Substitutions in a nanobody designed against a Paenibacillus acetyltransferase

The target is a RimJ/RimL family protein N-acetyltransferase from Paenibacillus.

Target sequence: MNLLDNNLRLRPIIMPEDVAIAIPWYLDPEVLYYSEGGESSTKYDSDRVQAMYNYLLNKAEVYIIEVDTKNGWLPIGDVSLFHESGVPIVIGNPEYRSKGIGKRVIQLIINRAKELGRKNISTNGIYTFNERSCRLFESLGFTMVERFIDDDGNECYRFNLVL

Starting nanobody, numbered sequentially: QVQLVESGGGLVQSGDSLRLSCTASGRIFSDMIMGWYRQAPGKRRELVADILGDETKNYADSVKGRFTISRDNTKDTVYLQMNSLKPEDTAVYYCNARGFRGNGKYWGKGTQVTVSS

Co-folded model of the target and the binder:
């Protein structure tokens, strides 16, 4: 079921067809920097993207973020609502970063979680150097409930929103 | 709760081989990424190799052709066969299990590998 906000939608992922669409997002060094904990030698190819989405589908509702353009709906990233904990979001197309899209995406996820009867939403650890993501969740009323250092030495916050 | 236990480290000479093993106590999901990282004194921890649930493998450039990663999901064990060892391979080697997107990270305590010239 699509989640819609005007010219922005979250549509359920279609496997395996969406793998090819996503590959450029996971070749982007900026995406990997924030998702893999700084500099990383991990290489994402078609098989690794497919494995990632299959993993996510076993644990989450997985959506493709799309914007309505004159040429139709354009995929620009993905977001997952984990059954347990986590709301990872990637805006893979750099032209759509820093335009308030992340906030709109997470608001749609908040609405979906309410429809599911969830009592709260928690993030997984968010790197403290990912200031954009931290400000995003805070702007939506999430509060920091934990600060920790992961085994890679990165400082992380965990955020929670009571629904 | 998962604990990872490495074994097989030791002192060897340049050109020798070693095989590292890492066994999980507790059940690890077969779809998790299993990996080997290493840390030499004064350096950051770096990926050596990882292996996906479908056995797709990734290697650091410095070890390609010399090291082989494998897994046995029936024993919850990952292996690192290290051939043609060099002094530059000297490090503490850590086993890792993790999901995608920051989900579920587990680290072993590490095993020392020392390669003398």
């Amino acid at each position: 079921m699509n989640l819609l906000d005007n010219n922005l939608r979250l549509r359920p992922i279609i496997m395996p067809e969406d793998v090819a669409i996503a590959i450029p997002w996971y070749l982007d060094p900026e995406v990997l920097y924030y998702s893999e904990g700084g500099e990383s030698s991990t290489k994402y190819d078609s098989d690794r993207v497919q494995a990632m989405y299959n993993y996510l589908l076993n644990k989450a509702e997985v959506y493709i973020i799309e914007v309505d353009t004159k040429n139709g709906w354009l995929p620009i990233g993905d977001v997952s609502l984990f059954h347990e904990s986590g709301v990872p979001i990637v805006i893979g197309n750099p032209e759509y970063r820093s335009k308030g899209i992340g906030k709109r995406v997470i608001q749609l996820i908040i609405n979906r979680a309410k429809e599911l009867g969830r009592k709260n939403i928690s993030t997984n650890g968010i790197y403290t150097f990912n200031e954009r993501s931290c400000r995003l969740f805070e702007s939506l009323g999430f509060t920091m409930v934990e600060r920790f250092i992961d085994d890679d030495g990165n400082e992380c916050y965990r955020f929670n929103l009571v629904l | 709760q998962v604990q990872l236990v490495e074994s097989g480290g030791g002192l060897v000479q340049s050109g020798d081989s070693l095989r590292l093993s890492c066994t999980a106590s507790g059940r690890i999901f077969s779809d998790m990424i299993m990996g080997w990282y290493r840390q030499a004194p004064g350096k950051r921890r770096e990926l050596v190799a990882d292996i996906l649930g479908d056995e797709t493998k990734n290697y650091a450039d410095s070890v390609k052709g010399r090291f082989t990663i494998s897994r046995d999901n029936t024993k919850d064990t990952v292996y690192l066969q290290m051939n043609s060892l060099k002094p530059e391979d000297t490090a503490v080697y850590y086993c890792n299990a993790r999901g995608f997107r920051g989900n579920g990270k587990y680290w072993g305590k590490g095993t020392q590998v020392t390669v003398s010239s």

All structures and binding outcomes here are computed, and none is measured.

1. Problem: Forgive the basic question, but what does D31Y do to predicted affinity? Solution: It reduces it. The binder's Asp31, in CDR1, rests against target Tyr55. Tyrosine keeps that contact and also reaches target Asn58, which apparently does not make up for losing a small, acidic side chain near target Lys59.

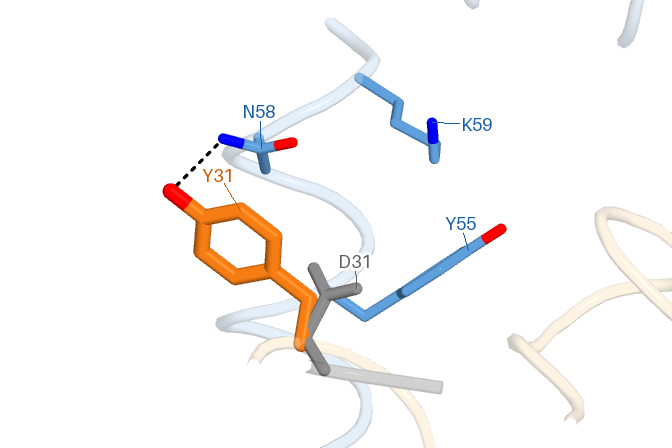
D31Y beside target Tyr55, Asn58 and Lys59, with the old side chain gray, the new one orange and target residues blue. Each close-up shows one of several predicted models, with close polar atoms joined by dashes; some don't hold up in repeat predictions, and the text doesn't count them.

2. Problem: Would the R98N variant outcompete the incumbent, the best design so far? Solution: Plausibly not; they are predicted to be evenly matched. Arginine and asparagine at this CDR3 position both only graze target Glu36. Hydrogen bonds appear elsewhere, to target Tyr55, Asn58 and Asn124, without a net benefit.

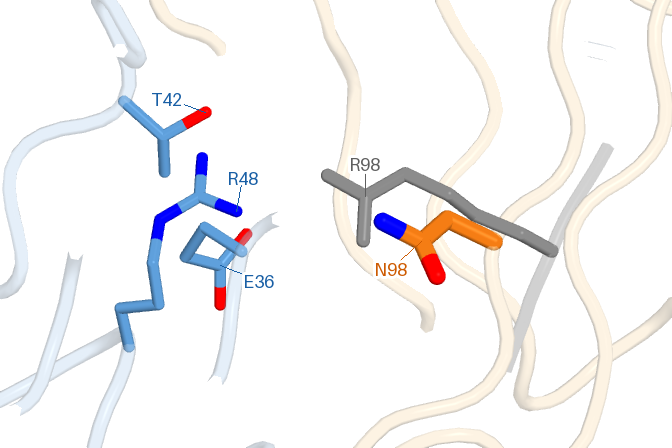
R98N with target Glu36, Thr42 and Arg48.

3. Problem: What does R101M do to the binder's affinity? Solution: Predicted affinity holds steady. Arg101 in CDR3 lies against target Met52, Leu56 and Pro88, hydrogen-bonds to Tyr26 and forms a salt bridge with Asp78. Methionine gives up both polar bonds but contacts Tyr26, Met52, Leu56 and Pro88, suggesting that filling this largely hydrophobic site matters more than charge.

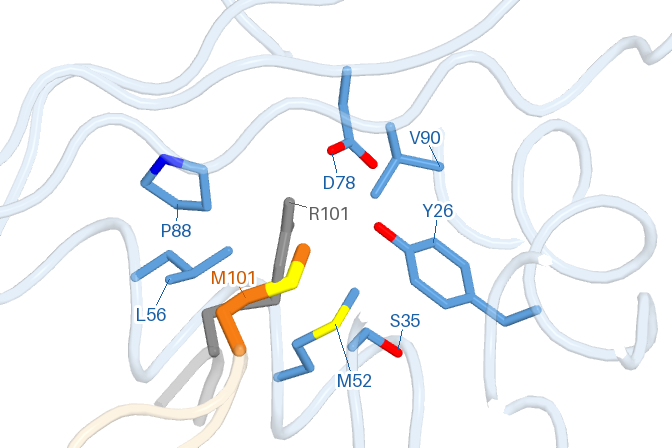
R101M among target Tyr26, Met52, Leu56, Asp78 and Pro88.

4. Problem: What effect does F29L have on affinity? Solution: The prediction leaves it unchanged. Phe29 in CDR1 has no stable contact with the target, and leucine merely brushes target Lys59, so there is probably little here to lose or gain.

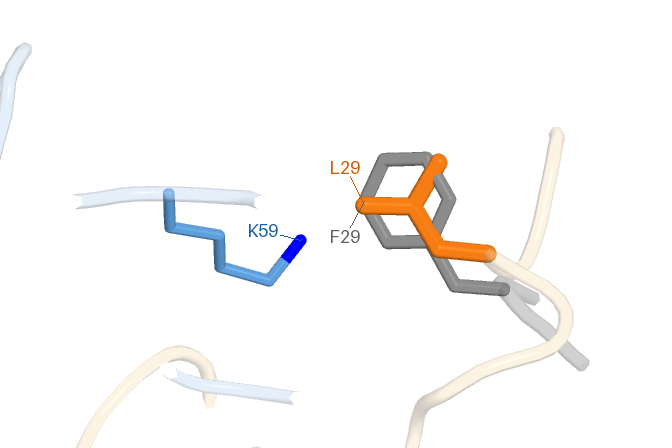
F29L near target Lys59.

5. Problem: Would the R98Y variant beat the incumbent? Solution: Probably not; the two look level in the prediction. Tyrosine trades the binder arginine's faint contact with target Glu36 for a hydrogen bond to target Arg48. With asparagine also neutral, position 98 seems tolerant.

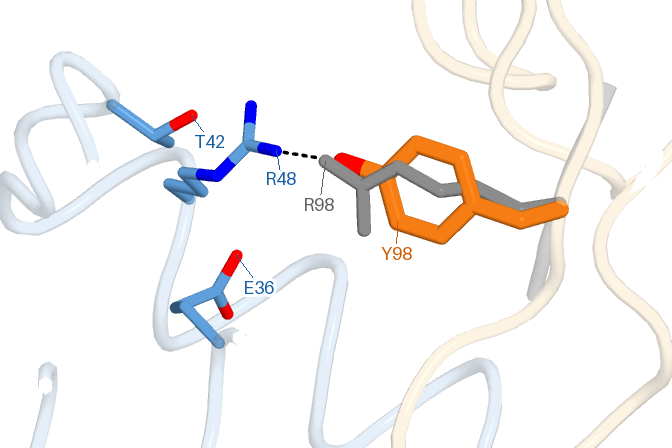
R98Y with target Glu36, Thr42 and Arg48.

6. Problem: What does F100M do to affinity? Solution: It is predicted to lower it. The ring of Phe100 in CDR3 nestles among target Tyr44, Arg48, Ala51, Met52 and Tyr55, whereas methionine retains only Met52 and Tyr55. Binder Asn103 also loses its hydrogen bond to Tyr55, and new contacts elsewhere do not compensate. A broad aromatic ring likely fills this site better than a flexible chain.

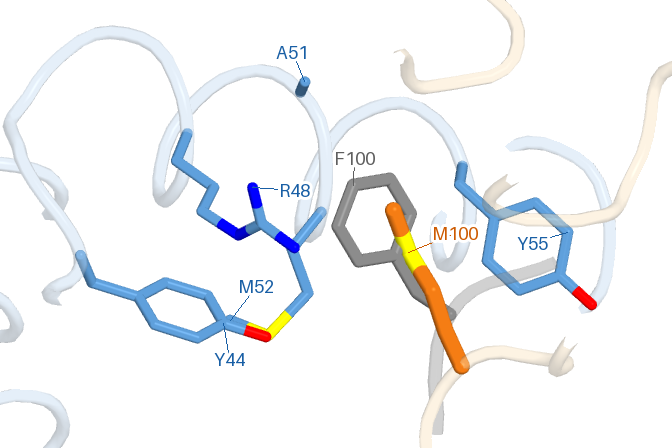
F100M among target Tyr44, Arg48, Ala51, Met52 and Tyr55.

7. Problem: How does G102F affect affinity? Solution: It leaves the computed affinity about where it was. Gly102 in CDR3 just skims target Asn124, while phenylalanine lies against target Gly125, Tyr127 and Cys156. There is room for a ring, but the contacts do not explain why it brings no gain.

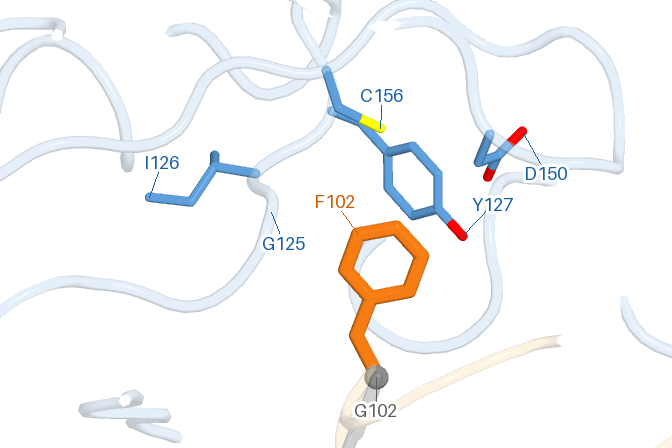
G102F beside target Gly125, Tyr127 and Cys156.

8. Problem: Would the G99V variant outcompete the incumbent? Solution: Yes, it is predicted to, and it becomes the incumbent. Valine, like glycine, only grazes target Tyr55, but its CDR3 neighbors change partners. Binder Asn103 trades its hydrogen bond to Tyr55 for one to the backbone of target Gly125, and binder Lys105 bonds to the backbone of target Glu36. Valine restricts the backbone more than glycine does and may steady a favorable loop shape.

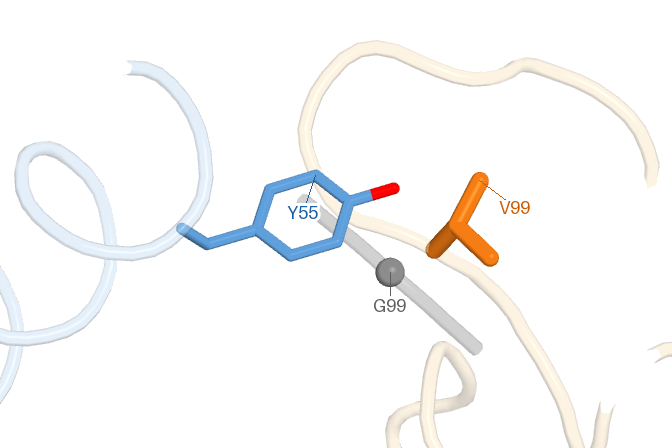
G99V near target Tyr55.

9. Problem: What does R101W do to affinity? Solution: Nothing meaningful, as modelled. The binder loses arginine's salt bridge with target Asp78 and its hydrogen bonds to Tyr26 and Asn124. Tryptophan instead fits against target Tyr26, Ser35, Leu56, Pro88 and Val90. As with methionine, nonpolar contact appears to offset the lost polar bonds.

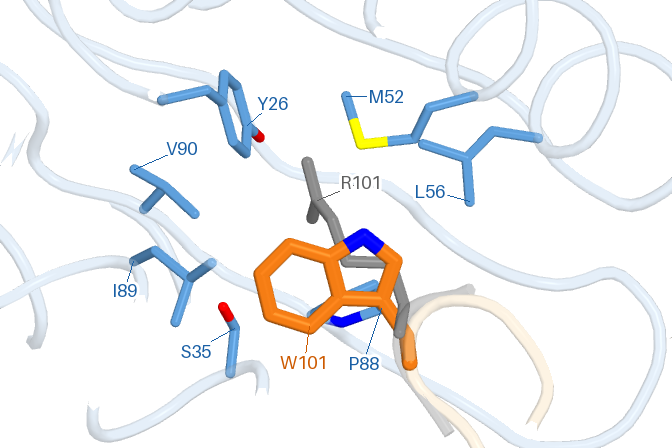
R101W among target Tyr26, Ser35, Leu56, Pro88 and Val90.

10. Problem: What happens to affinity with D31N? Solution: It is expected to fall. In the incumbent, binder Asp31 both rests against target Tyr55 and forms a salt bridge with Lys59. Asparagine is nearly the same size but uncharged, and makes only glancing contact with either, which points to the negative charge as important.

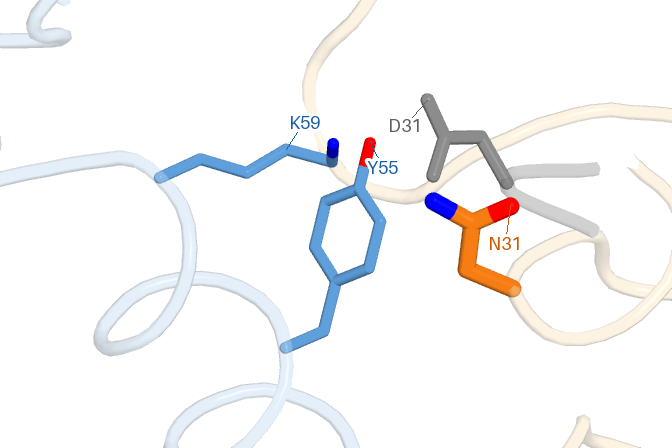
D31N beside target Tyr55 and Lys59.

11. Problem: Would the D54Y variant outcompete the incumbent? Solution: No, it is predicted to lose by a wide margin. Asp54 in CDR2 only brushes target Ala51. Tyrosine finds no lasting contact, although binder Leu52 now meets Ala51. These small changes do not explain so large a drop; an effect on loop shape or overall charge is possible.

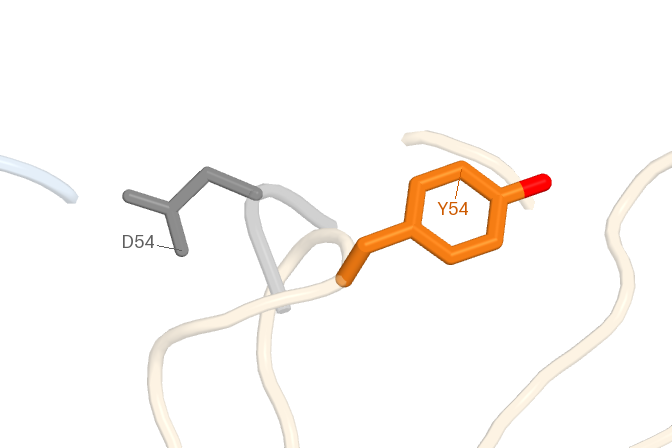
D54Y, with the old binder laid onto the new pose and no target residue close enough to draw.

12. Problem: What does L52Y do to affinity? Solution: It lowers the predicted affinity. The binder's Leu52, in CDR2, sits against target Arg48, while tyrosine reaches target Met52 and Tyr55 instead. Amid other shifts, binder Asp31 loses contact with target Tyr55, and binder Phe100 with target Tyr44. The larger ring may crowd a surface that those residues already use.

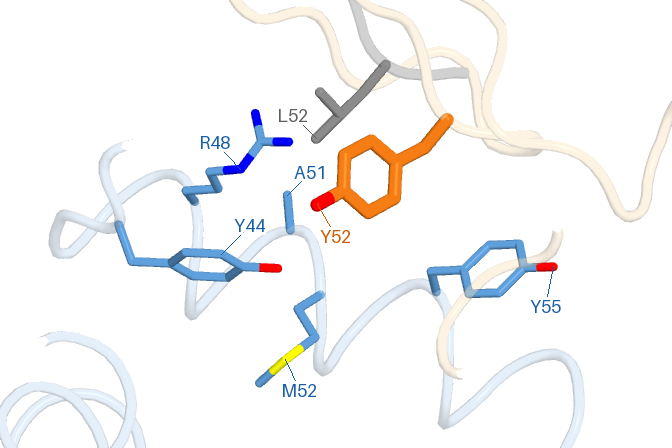
L52Y with target Tyr44, Arg48, Met52 and Tyr55.

13. Problem: And what does L52V do to affinity? Solution: It makes no real difference in the prediction. Valine exchanges leucine's contact with target Arg48 for one with Ala51, which binder Thr56 now also meets. A compact aliphatic side chain seems sufficient here.

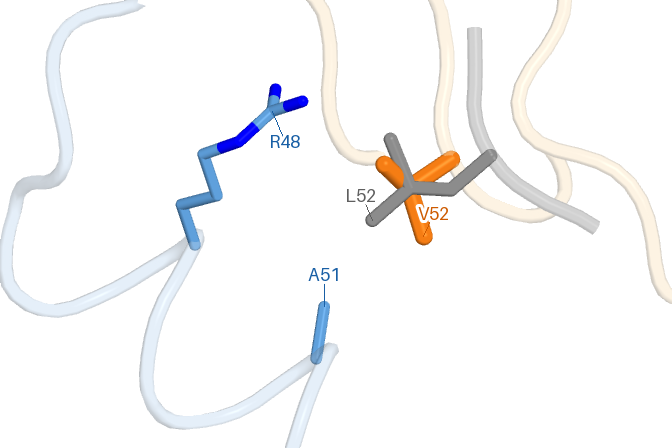
L52V beside target Arg48 and Ala51.

14. Problem: Would the G102E variant beat the incumbent? Solution: Yes, the prediction favors it, and it takes over as incumbent. Glycine grazes target Asn124, and glutamate makes only light contact with Asn124 and Tyr55, while binder Val99 settles against Tyr55. Direct contacts explain little. Since phenylalanine brought no gain before G99V, glutamate's charge or polarity may matter more than simply replacing glycine.

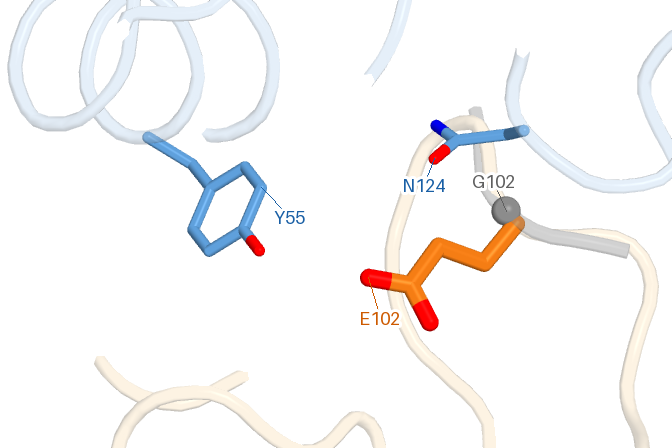
G102E near target Tyr55 and Asn124.

15. Problem: What does D31S do to affinity? Solution: It reduces the modelled affinity. Serine loses aspartate's salt bridge with target Lys59 and scarcely reaches Tyr55. Binder Glu102 gains a salt bridge with target Arg158, but the variant still trails. Tyrosine, asparagine and serine all remove the charge at binder position 31, which may be why all do worse.

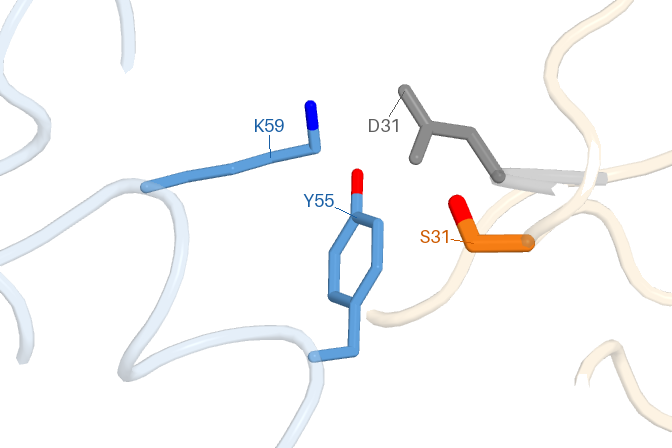
D31S beside target Tyr55 and Lys59.

16. Problem: How does N103A affect affinity? Solution: It is predicted to raise it, and the substitution is kept. Asn103 in CDR3 contacts target Gly125 and Tyr127 and hydrogen-bonds to the Gly125 backbone. Alanine bonds to Gly125 through its own backbone and adds contacts with target Ile126 and Cys156, while binder Glu102 also bonds to Gly125. The smaller side chain probably lets the loop sit closer.

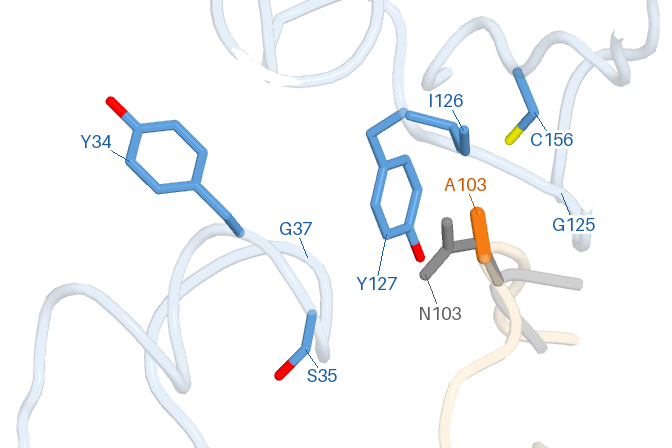
N103A among target Gly125, Ile126, Tyr127 and Cys156.

The best design overall carries G99V, G102E and N103A. It is predicted to bind far better than the starting nanobody, with a confidently modelled interface.

Final sequence: QVQLVESGGGLVQSGDSLRLSCTASGRIFSDMIMGWYRQAPGKRRELVADILGDETKNYADSVKGRFTISRDNTKDTVYLQMNSLKPEDTAVYYCNARVFREAGKYWGKGTQVTVSS

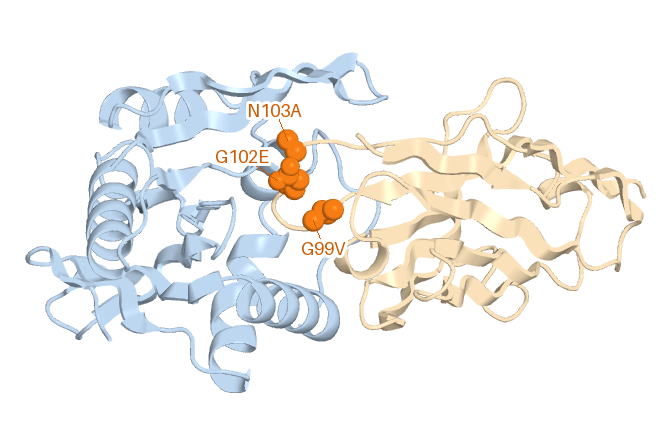
The final complex, with the target pale blue, the binder pale orange and side chains that differ from the start as orange spheres.

The predictions favor an interface centered on the binder's CDR3. They prefer phenylalanine at position 100, against target Tyr44, Arg48, Met52 and Tyr55, and accept a long or large side chain at 101, whether arginine, methionine or tryptophan. Around these, they favor valine at 99 against target Tyr55, glutamate at 102, which pairs with target Arg158 in the final model, and a small alanine at 103 against target Gly125 to Tyr127.

Outside CDR3, they favor aspartate at binder position 31, facing target Lys59, leucine or valine at 52, and keeping Asp54. Binder Asp50 pairs with target Arg48, and binder residues 105 to 107 lie along target Asp150 to Asp152, though no variant tests these contacts. Binder positions 29 and 98 tolerate the changes tried. The predictions advise against removing the charge at 31, exchanging the ring at 100 for methionine, and placing tyrosine at 52 or, above all, at 54.